The target was a KOW domain-containing protein from unclassified Dolichocephalovirinae.

Target sequence: MDVPMLKKGDFVKLTSVRAWGGNRGKVMLVRRAQVTSVTKAGFASIDARPSERYQPIANSPDGLYREWTPKTMAGLADSIVTIAPITAEEYAGLPATNEDARAYARRLLQET

Starting nanobody sequence: EVQLVESGGGLVQPGRSLTLSCAASGFTYSDYAMTWYRQAPGKQRELVAFIYVDFTDYADSVKGRFTISRDNAKNSIYLQMNSLRPEDTALYYCAAARPYFIDLGDKGLYWGQGTQVTVSS

Predicted structure:
């Protein structure tokens, strides 16, 4: 199955999933970003985290990329960051920063 | 509407294996973190296993014995439970965590009805 490659200018949602503080569960935050470059090897860079690279997830049905980690650290990470393509409309509705994403999540908690 | 239906529970002897299944409908897998929780009588519900896309994690008490997986074609997730112990006896729930979510127990989660696992001689 051919998964479309990300390209410069594409809108993405950045999902950060952390294992947790202790045994109580996961934190899942979503914010917007835009692709700034893609290498010949297919690694993407985004404006929201410019020093990080994202590699395509093999066989991902939704065309997801994961934050690249060194092989020696792969089993030790307690968080996962992915990016996925979204529409311009979806992009406009997402928070731009981690602070805004946390504020948005807290408001949802109080409203539910 | 998101719906989750667990199956595969039962009575088994210590040291044996079971596979739990959770059939999901009403959502796209990549938008939801999926979890297994369990609750023994008189105890608080505890997280057992987590899967997001192809990333997995486990409670310390089950690491090395339990494996979470998913099958996109069947829109289902599974919990393979090996080397079962009496302390694994509990009602096991499948849950889906919405995007834009900080984990708060019941809030922001869709829950199944649960499937009972009993491990005894």
């Amino acid at each position: 199955m051919d998964v479309p490659m990300l390209k410069k200018g594409d809108f993405v949602k950045l999902t950060s999933v952390r294992a947790w503080g202790g045994n109580r569960g996961k934190v899942m935050l979503v914010r917007r970003a835009q692709v700034t470059s893609v290498t010949k090897a297919g690694f993407a860079s985004i404006d929201a985290r410019p020093s990080e690279r994202y590699q395509p997830i093999a066989n991902s049905p939704d065309g997801l990329y994961r934050e690249w980690t060194p092989k020696t650290m792969a089993g030790l990470a307690d968080s996962i960051v992915t990016i996925a393509p979204i529409t311009a409309e979806e992009y406009a509705g997402l928070p731009a920063t981690n602070e805004d994403a946390r504020a948005y999540a807290r408001r949802l908690l109080q409203e539910t | 509407e998101v719906q989750l239906v667990e199956s595969g529970g039962g009575l088994v002897q210590p040291g044996r294996s079971l596979t739990l299944s959770c059939a999901a409908s009403g959502f796209t897998y990549s938008d939801y973190a999926m979890t297994w929780y369990r609750q023994a009588p008189g105890k608080q519900r505890e997280l057992v296993a987590f899967i997001y896309v192809d990333f997995t994690d486990y409670a310390d008490s089950v690491k090395g014995r339990f494996t979470i997986s998913r099958d996109n074609a069947k829109n289902s997730i599974y919990l393979q439970m090996n080397s079962l112990r009496p302390e694994d006896t509990a009602l096991y729930y499948c849950a889906a965590a919405r995007p834009y979510f900080i984990d708060l127990g019941d809030k922001g989660l869709y829950w199944g009805q649960g499937t009972q696992v009993t491990v005894s001689s």

All structures and effects described here were computed, and none was measured in an experiment.

The first step combined Y52P in the binder's CDR2 loop with F101L in CDR3. Tyr52 lay against the target's Thr15, Val17, Met28 and Thr82 and hydrogen-bonded to Thr82, while Phe101 paired its backbone with that of Met28. The predicted effect was strongly negative, so the starting design remained the baseline. The variant could not be placed reliably on the target. Proline removes an aromatic ring and a hydroxyl and constrains the backbone, making it a plausible culprit, but this step could not separate the two mutations.

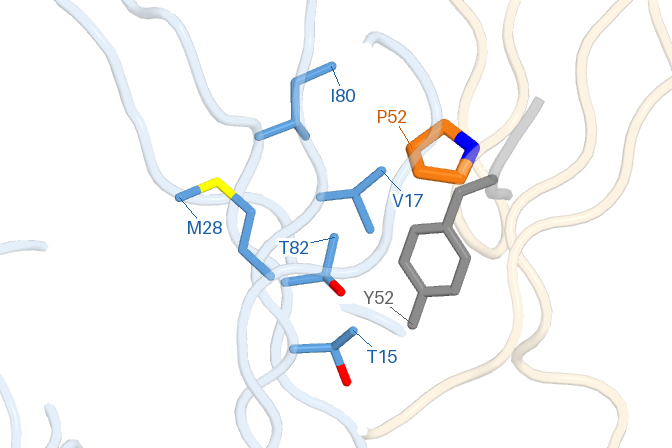
Y52P beside the target's Thr15, Val17, Met28, Ile80 and Thr82, with the old side chain in gray, the new one in orange and target residues in blue. Only one of the repeated predictions is pictured each time, with dashes for its possible hydrogen bonds; the text follows the consensus of the predictions, so the two can differ.

Next came F50L and D57I, both in CDR2. Phe50 touched the target's Val17 and Lys26, and Asp57 rested on its Trp20. The pair was predicted to be harmless but brought no gain, and it was not kept. Leu50 made no consistent contact, while Ile57 met the target's Ala19. The new hydrophobic contact may have offset what was lost.

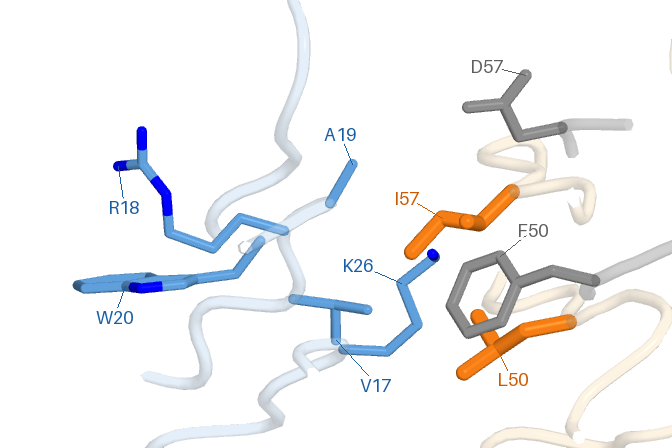
F50L and D57I with the target's Val17, Ala19, Trp20 and Lys26.

L104Y replaced a CDR3 leucine that touched the target's Leu109. The predicted effect was neutral, and the baseline stayed as it was. Tyr104 found no lasting partner, which suggests that the contact between the two leucines contributed little in this pose.

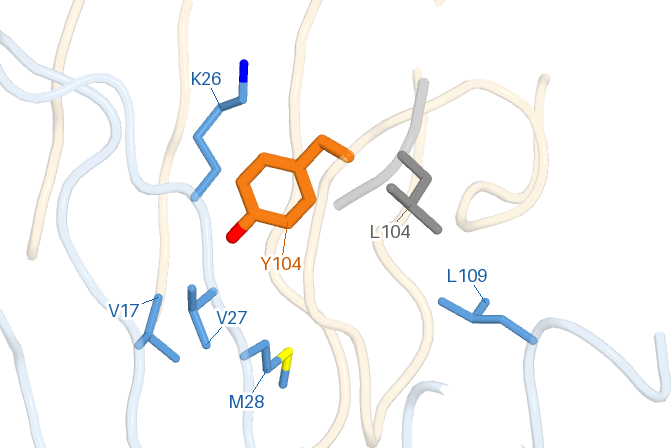
L104Y with the target's Val17, Lys26, Val27, Met28 and Leu109.

F101S took the ring from the CDR3 residue whose backbone hydrogen-bonded to the target's Met28. This was predicted to be harmless, and the baseline kept its phenylalanine. Ser101 made the same bond, although the binder's Val53 lost touch with the target's Leu64. A bond between backbones needs no particular side chain, which probably explains the tolerance.

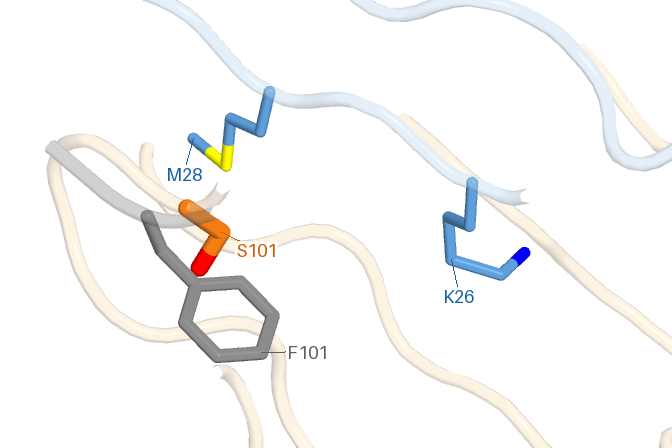
F101S near the target's Lys26 and Met28.

In CDR2, F55M changed a residue that sat against the target's Ile57, Arg66, Ile80 and Thr82. With essentially no predicted effect, it was not carried forward. Met55 still reached Ile80 but otherwise met the target's Val17, Ala19 and Ser79, and a few contacts rearranged elsewhere. A flexible hydrophobic chain could apparently stand in for the ring by using a neighboring patch.

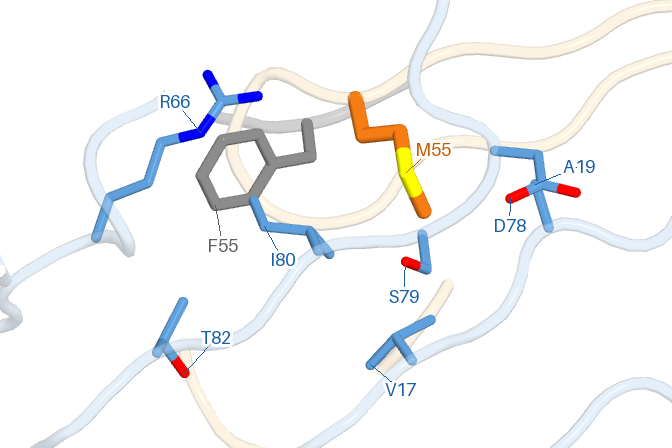
F55M among the target's Val17, Ala19, Arg66, Ser79, Ile80 and Thr82.

F55Y added a hydroxyl to the same ring, next to the target's Ile80 and Thr82. It too was predicted to be harmless, leaving the baseline unchanged. Tyr55 lay against the target's Val17, Asp78 and Ile80 and hydrogen-bonded to the Asp78 backbone. That bond may only have repaid the lost contacts and the cost of taking a hydroxyl out of water.

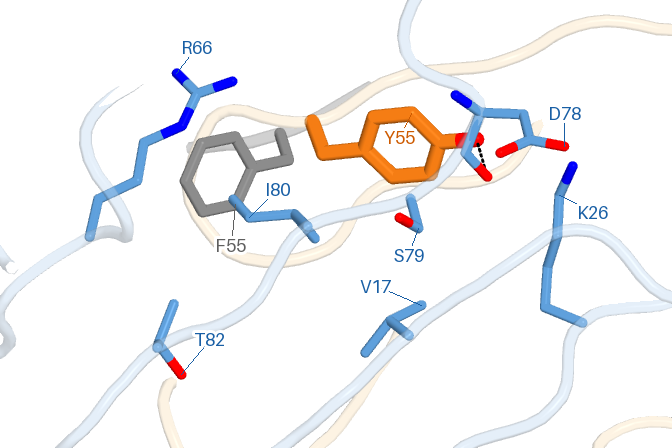
F55Y with the target's Val17, Arg66, Asp78, Ile80 and Thr82.

F55A cut the side chain to a methyl group, removing the ring that reached the target's Ile57, Arg66, Ile80 and Thr82. The mutation was predicted to be harmful and was dropped. No dependable model of the complex emerged. Taken with methionine and tyrosine, alanine suggested that position 55 needed some hydrophobic bulk, though not necessarily a ring.

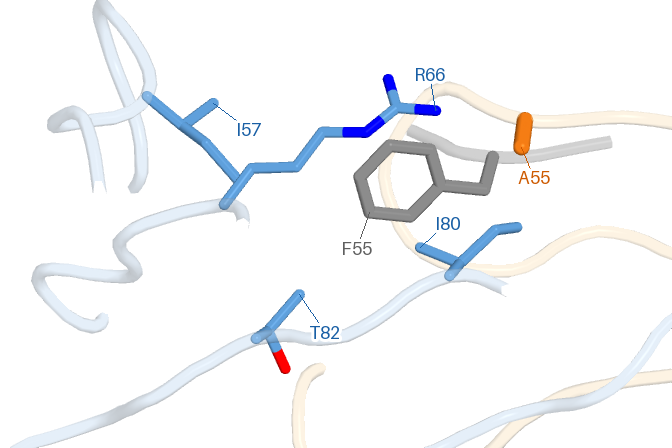
F55A with the target's Ile57, Arg66, Ile80 and Thr82.

The next step, P99Y, altered a CDR3 proline that only grazed the target's Met28 and Val30. Its predicted effect was positive, and the variant became the baseline. Tyr99 nestled against the target's Val30 on a strand and its Ala105 and Leu108 on a helix, and the binder shifted its pose.

The backbone bond to the target's Met28 passed from the binder's Phe101 to Tyr100. Tyr100 also gained contact with the target's Lys26, and Phe101 with its Arg102, while the binder's Val53 and Ile102 left the target's Leu64 and Ala105, respectively. The larger side chain probably covered a hydrophobic patch that proline could not reach, and removing proline may also have let the loop resettle.

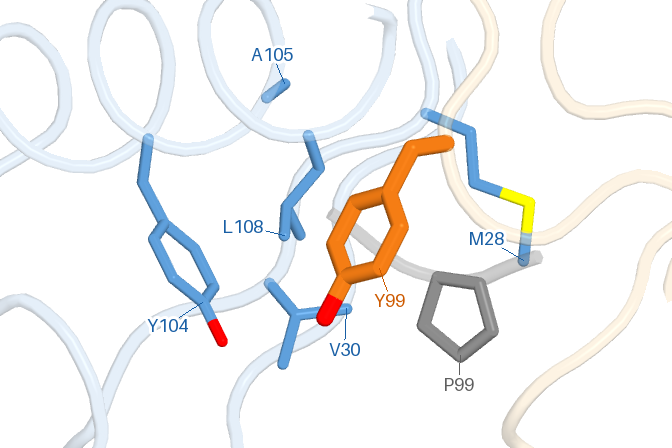
P99Y with the target's Met28, Val30, Tyr104, Ala105 and Leu108, the old binder overlaid on the new pose.

Y52T returned to the CDR2 tyrosine, which now touched the target's Thr15, Val17, Met28, Ile80 and Thr82 and retained its hydrogen bond to Thr82. The change was predicted to be very harmful, and Tyr52 stayed. As with the proline variant, there was no trustworthy pose, but here a single mutation was responsible. Threonine has a hydroxyl too, yet it is probably far too short to span these strand residues.

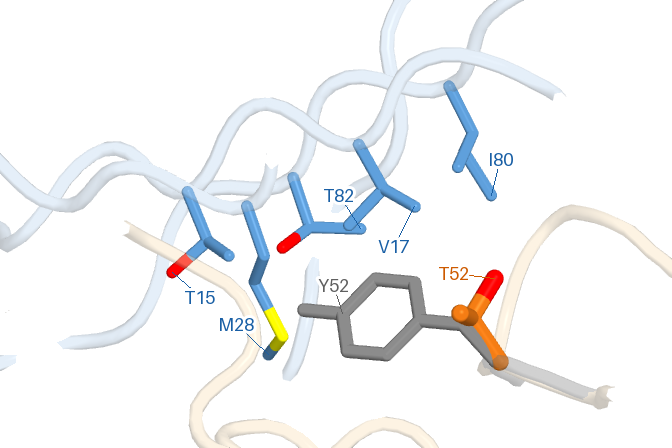
Y52T overlaid on the earlier design's pose, with the target's Thr15, Val17, Met28, Ile80 and Thr82.

In CDR1, Y29N replaced a tyrosine that leaned on the target's loop residues Pro61 and Asp62 and hydrogen-bonded to Asp62 through its own backbone. The predicted effect was negative, so the baseline held. Asn29 had no stable contact. The binder's Ser30 also lost its packing against the target's Asp62 and Leu64, and its Leu104 moved off the target's Arg106. Aromatic rings sit well against proline, and this one may have held the neighboring part of CDR1 in place.

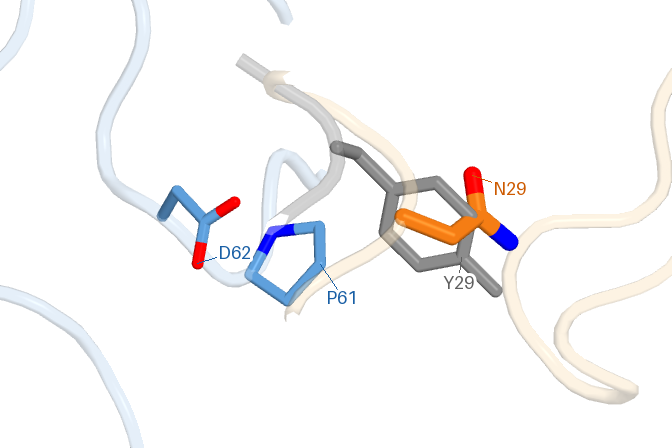
Y29N beside the target's Pro61 and Asp62.

F55L and F101L were then made together. In CDR2, Phe55 now touched the target's Ala19, Asp78, Ser79 and Ile80, and in CDR3, Phe101 touched its Val27, Arg102 and Arg106. The pair was predicted to be helpful, and both leucines entered the baseline.

Leu55 kept the same four partners, while Leu101 lay along the target's helix at Ala105, Arg106 and Leu109. The binder's Tyr100 gained packing against the target's Val27 and Met28, and its Asp57 against Ala19, though its Ser30 no longer packed against the target's Asp62. A better fit between CDR3 and the helix is one possible reason, but this step alone could not credit either mutation.

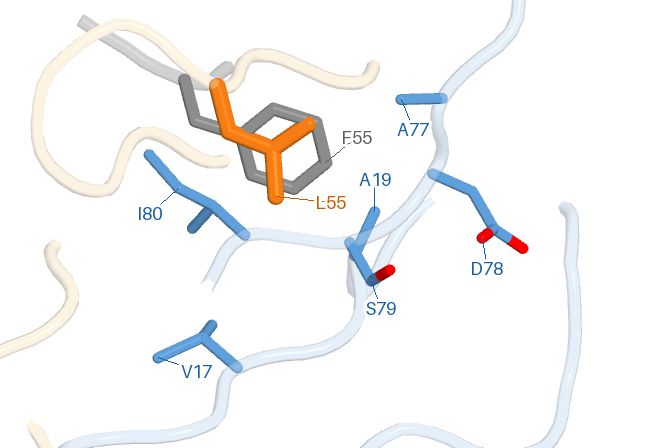
F55L with the target's Val17, Ala19, Asp78, Ser79 and Ile80.

F50I changed the CDR2 ring that by now rested on the target's Val17, Ala19 and Trp20. It was predicted to be harmful and was set aside. Ile50 retained Ala19 and Trp20 but not Val17. The binder's Asp57 lost a hydrogen bond to the backbone of the target's Gly21, while framework Leu47 picked up the target's Lys26. The shorter, beta-branched side chain may have fitted this pose poorly. Leucine had been tolerated here alongside D57I in the earlier pose, so the value of the ring may depend on its surroundings.

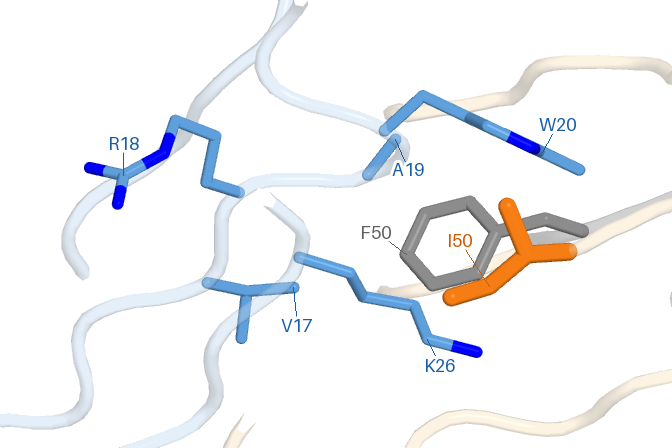
F50I with the target's Val17, Ala19, Trp20 and Lys26.

Another step paired L101F with K107R in CDR3. Leu101 touched the target's Ala105, Arg106 and Leu109, and Lys107 touched its Leu109 and Gln110. Together they had a negative predicted effect, and neither was kept. Phe101 met only the target's Val27, and Arg107 just brushed Leu109. Among other rearrangements, the binder's Asp57 again lost its bond to the target's Gly21. Reduced contact with the helix was a likely cause, and either mutation could have contributed.

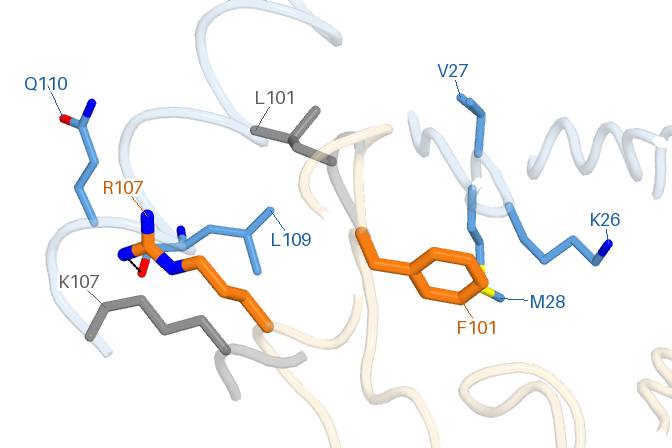
L101F and K107R with the target's Val27, Leu109 and Gln110, the old binder overlaid on the new pose.

A97G removed a methyl group at the base of CDR3, where Ala97 made only glancing contact with the target's Met28. This was predicted to be helpful, and Gly97 joined the baseline. Glycine hardly touched Met28 either, and the binder's Ala33 lost its contact with that residue. The contacts did not explain the gain, although extra backbone freedom may have helped the loop settle.

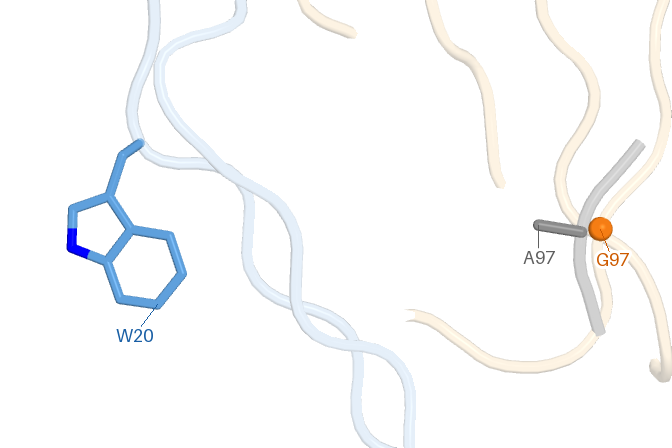
A97G shown with the target's Trp20.

L101F was then tried alone, replacing the leucine that lay against the target's Ala105, Arg106 and Leu109. The predicted effect was negative, so Leu101 remained. Phe101 kept all three partners and added the target's Leu29. However, the binder's Asp103 lost its salt bridge to the target's Arg106, and its Lys107 left the target's Gln110. The ring may have displaced its neighbors enough to outweigh both the added contact and the separation of two like charges, the binder's Arg98 and the target's Lys13. This reversal suggested that leucine at 101 had contributed to the earlier paired gain.

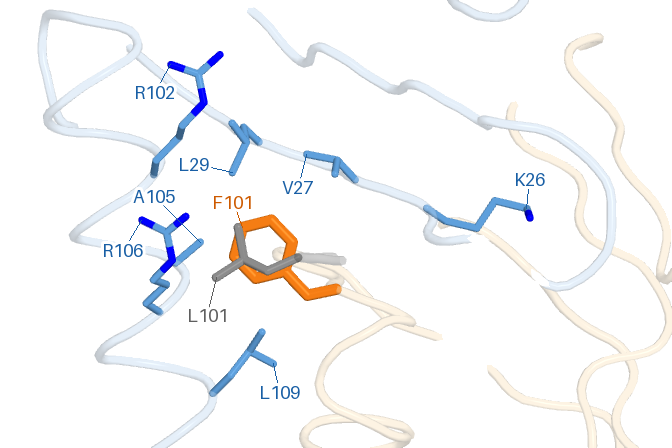
L101F with the target's Leu29, Ala105, Arg106 and Leu109.

L101W put a double ring in place of the same leucine, facing the target's Ala105, Arg106 and Leu109. It was predicted to be severely harmful and was discarded. Trp101 left the helix and merely skimmed the target's Lys26. The binder's Arg98 again moved away from the target's Lys13, but Asp103 lost its salt bridge to the target's Arg106, and Lys107 its contact with Leu109. Position 101 had accepted serine in the original pose, but now that it faced the helix, tryptophan was probably too bulky.

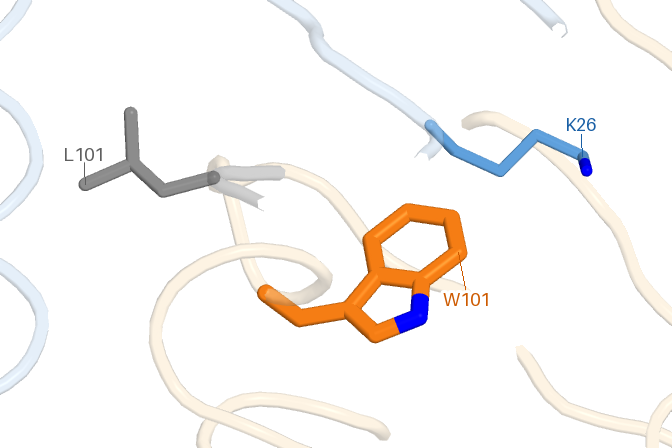
L101W with the target's Lys26, the old binder overlaid on the new pose.

The best design overall carried F55L, A97G, P99Y and F101L, whose combined predicted effect relative to the start was strongly positive. Its interface was modelled with confidence.

Final nanobody sequence: EVQLVESGGGLVQPGRSLTLSCAASGFTYSDYAMTWYRQAPGKQRELVAFIYVDLTDYADSVKGRFTISRDNAKNSIYLQMNSLRPEDTALYYCAAGRYYLIDLGDKGLYWGQGTQVTVSS

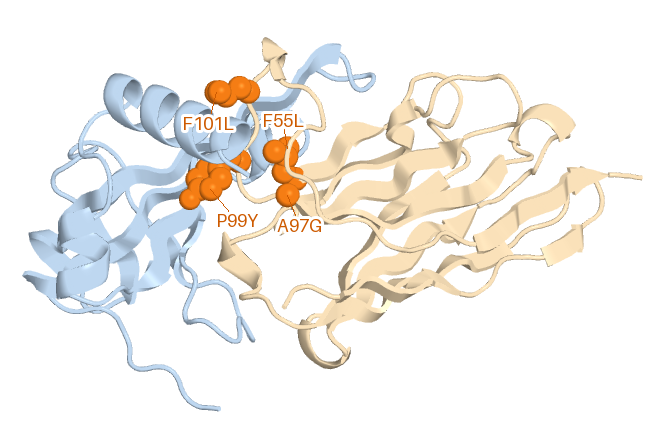
The whole final complex, with the target in pale blue, the binder in pale orange and the side chains that differ from the start as orange spheres.

Against this target, the predictions favor a binder that covers the hydrophobic surface of both the strands and the nearby helix. In CDR2, that means a tyrosine at 52 to span the target's Val17, Met28 and Ile80 and hydrogen-bond to Thr82, a phenylalanine at 50, and a sizeable hydrophobic residue such as leucine at 55. In CDR1, they favor a tyrosine at 29 against the target's Pro61 loop. In CDR3, they favor glycine at 97, tyrosine at 99 between the target's Val30 and the helix, and leucine at 101 against the target's Ala105, Arg106 and Leu109.

The final model also paired the backbone of the binder's Tyr100 with the target's Met28. Salt bridges ran from the binder's Asp31, Asp54, Asp57, Asp60 and Asp103 to the target's Lys13, Arg66, Lys26, Arg24 and Arg106, respectively, though none of these was tested alone. The predictions argue against small side chains at binder positions 29, 52 and 55, isoleucine at 50, and aromatic rings at 101 once that position faces the helix.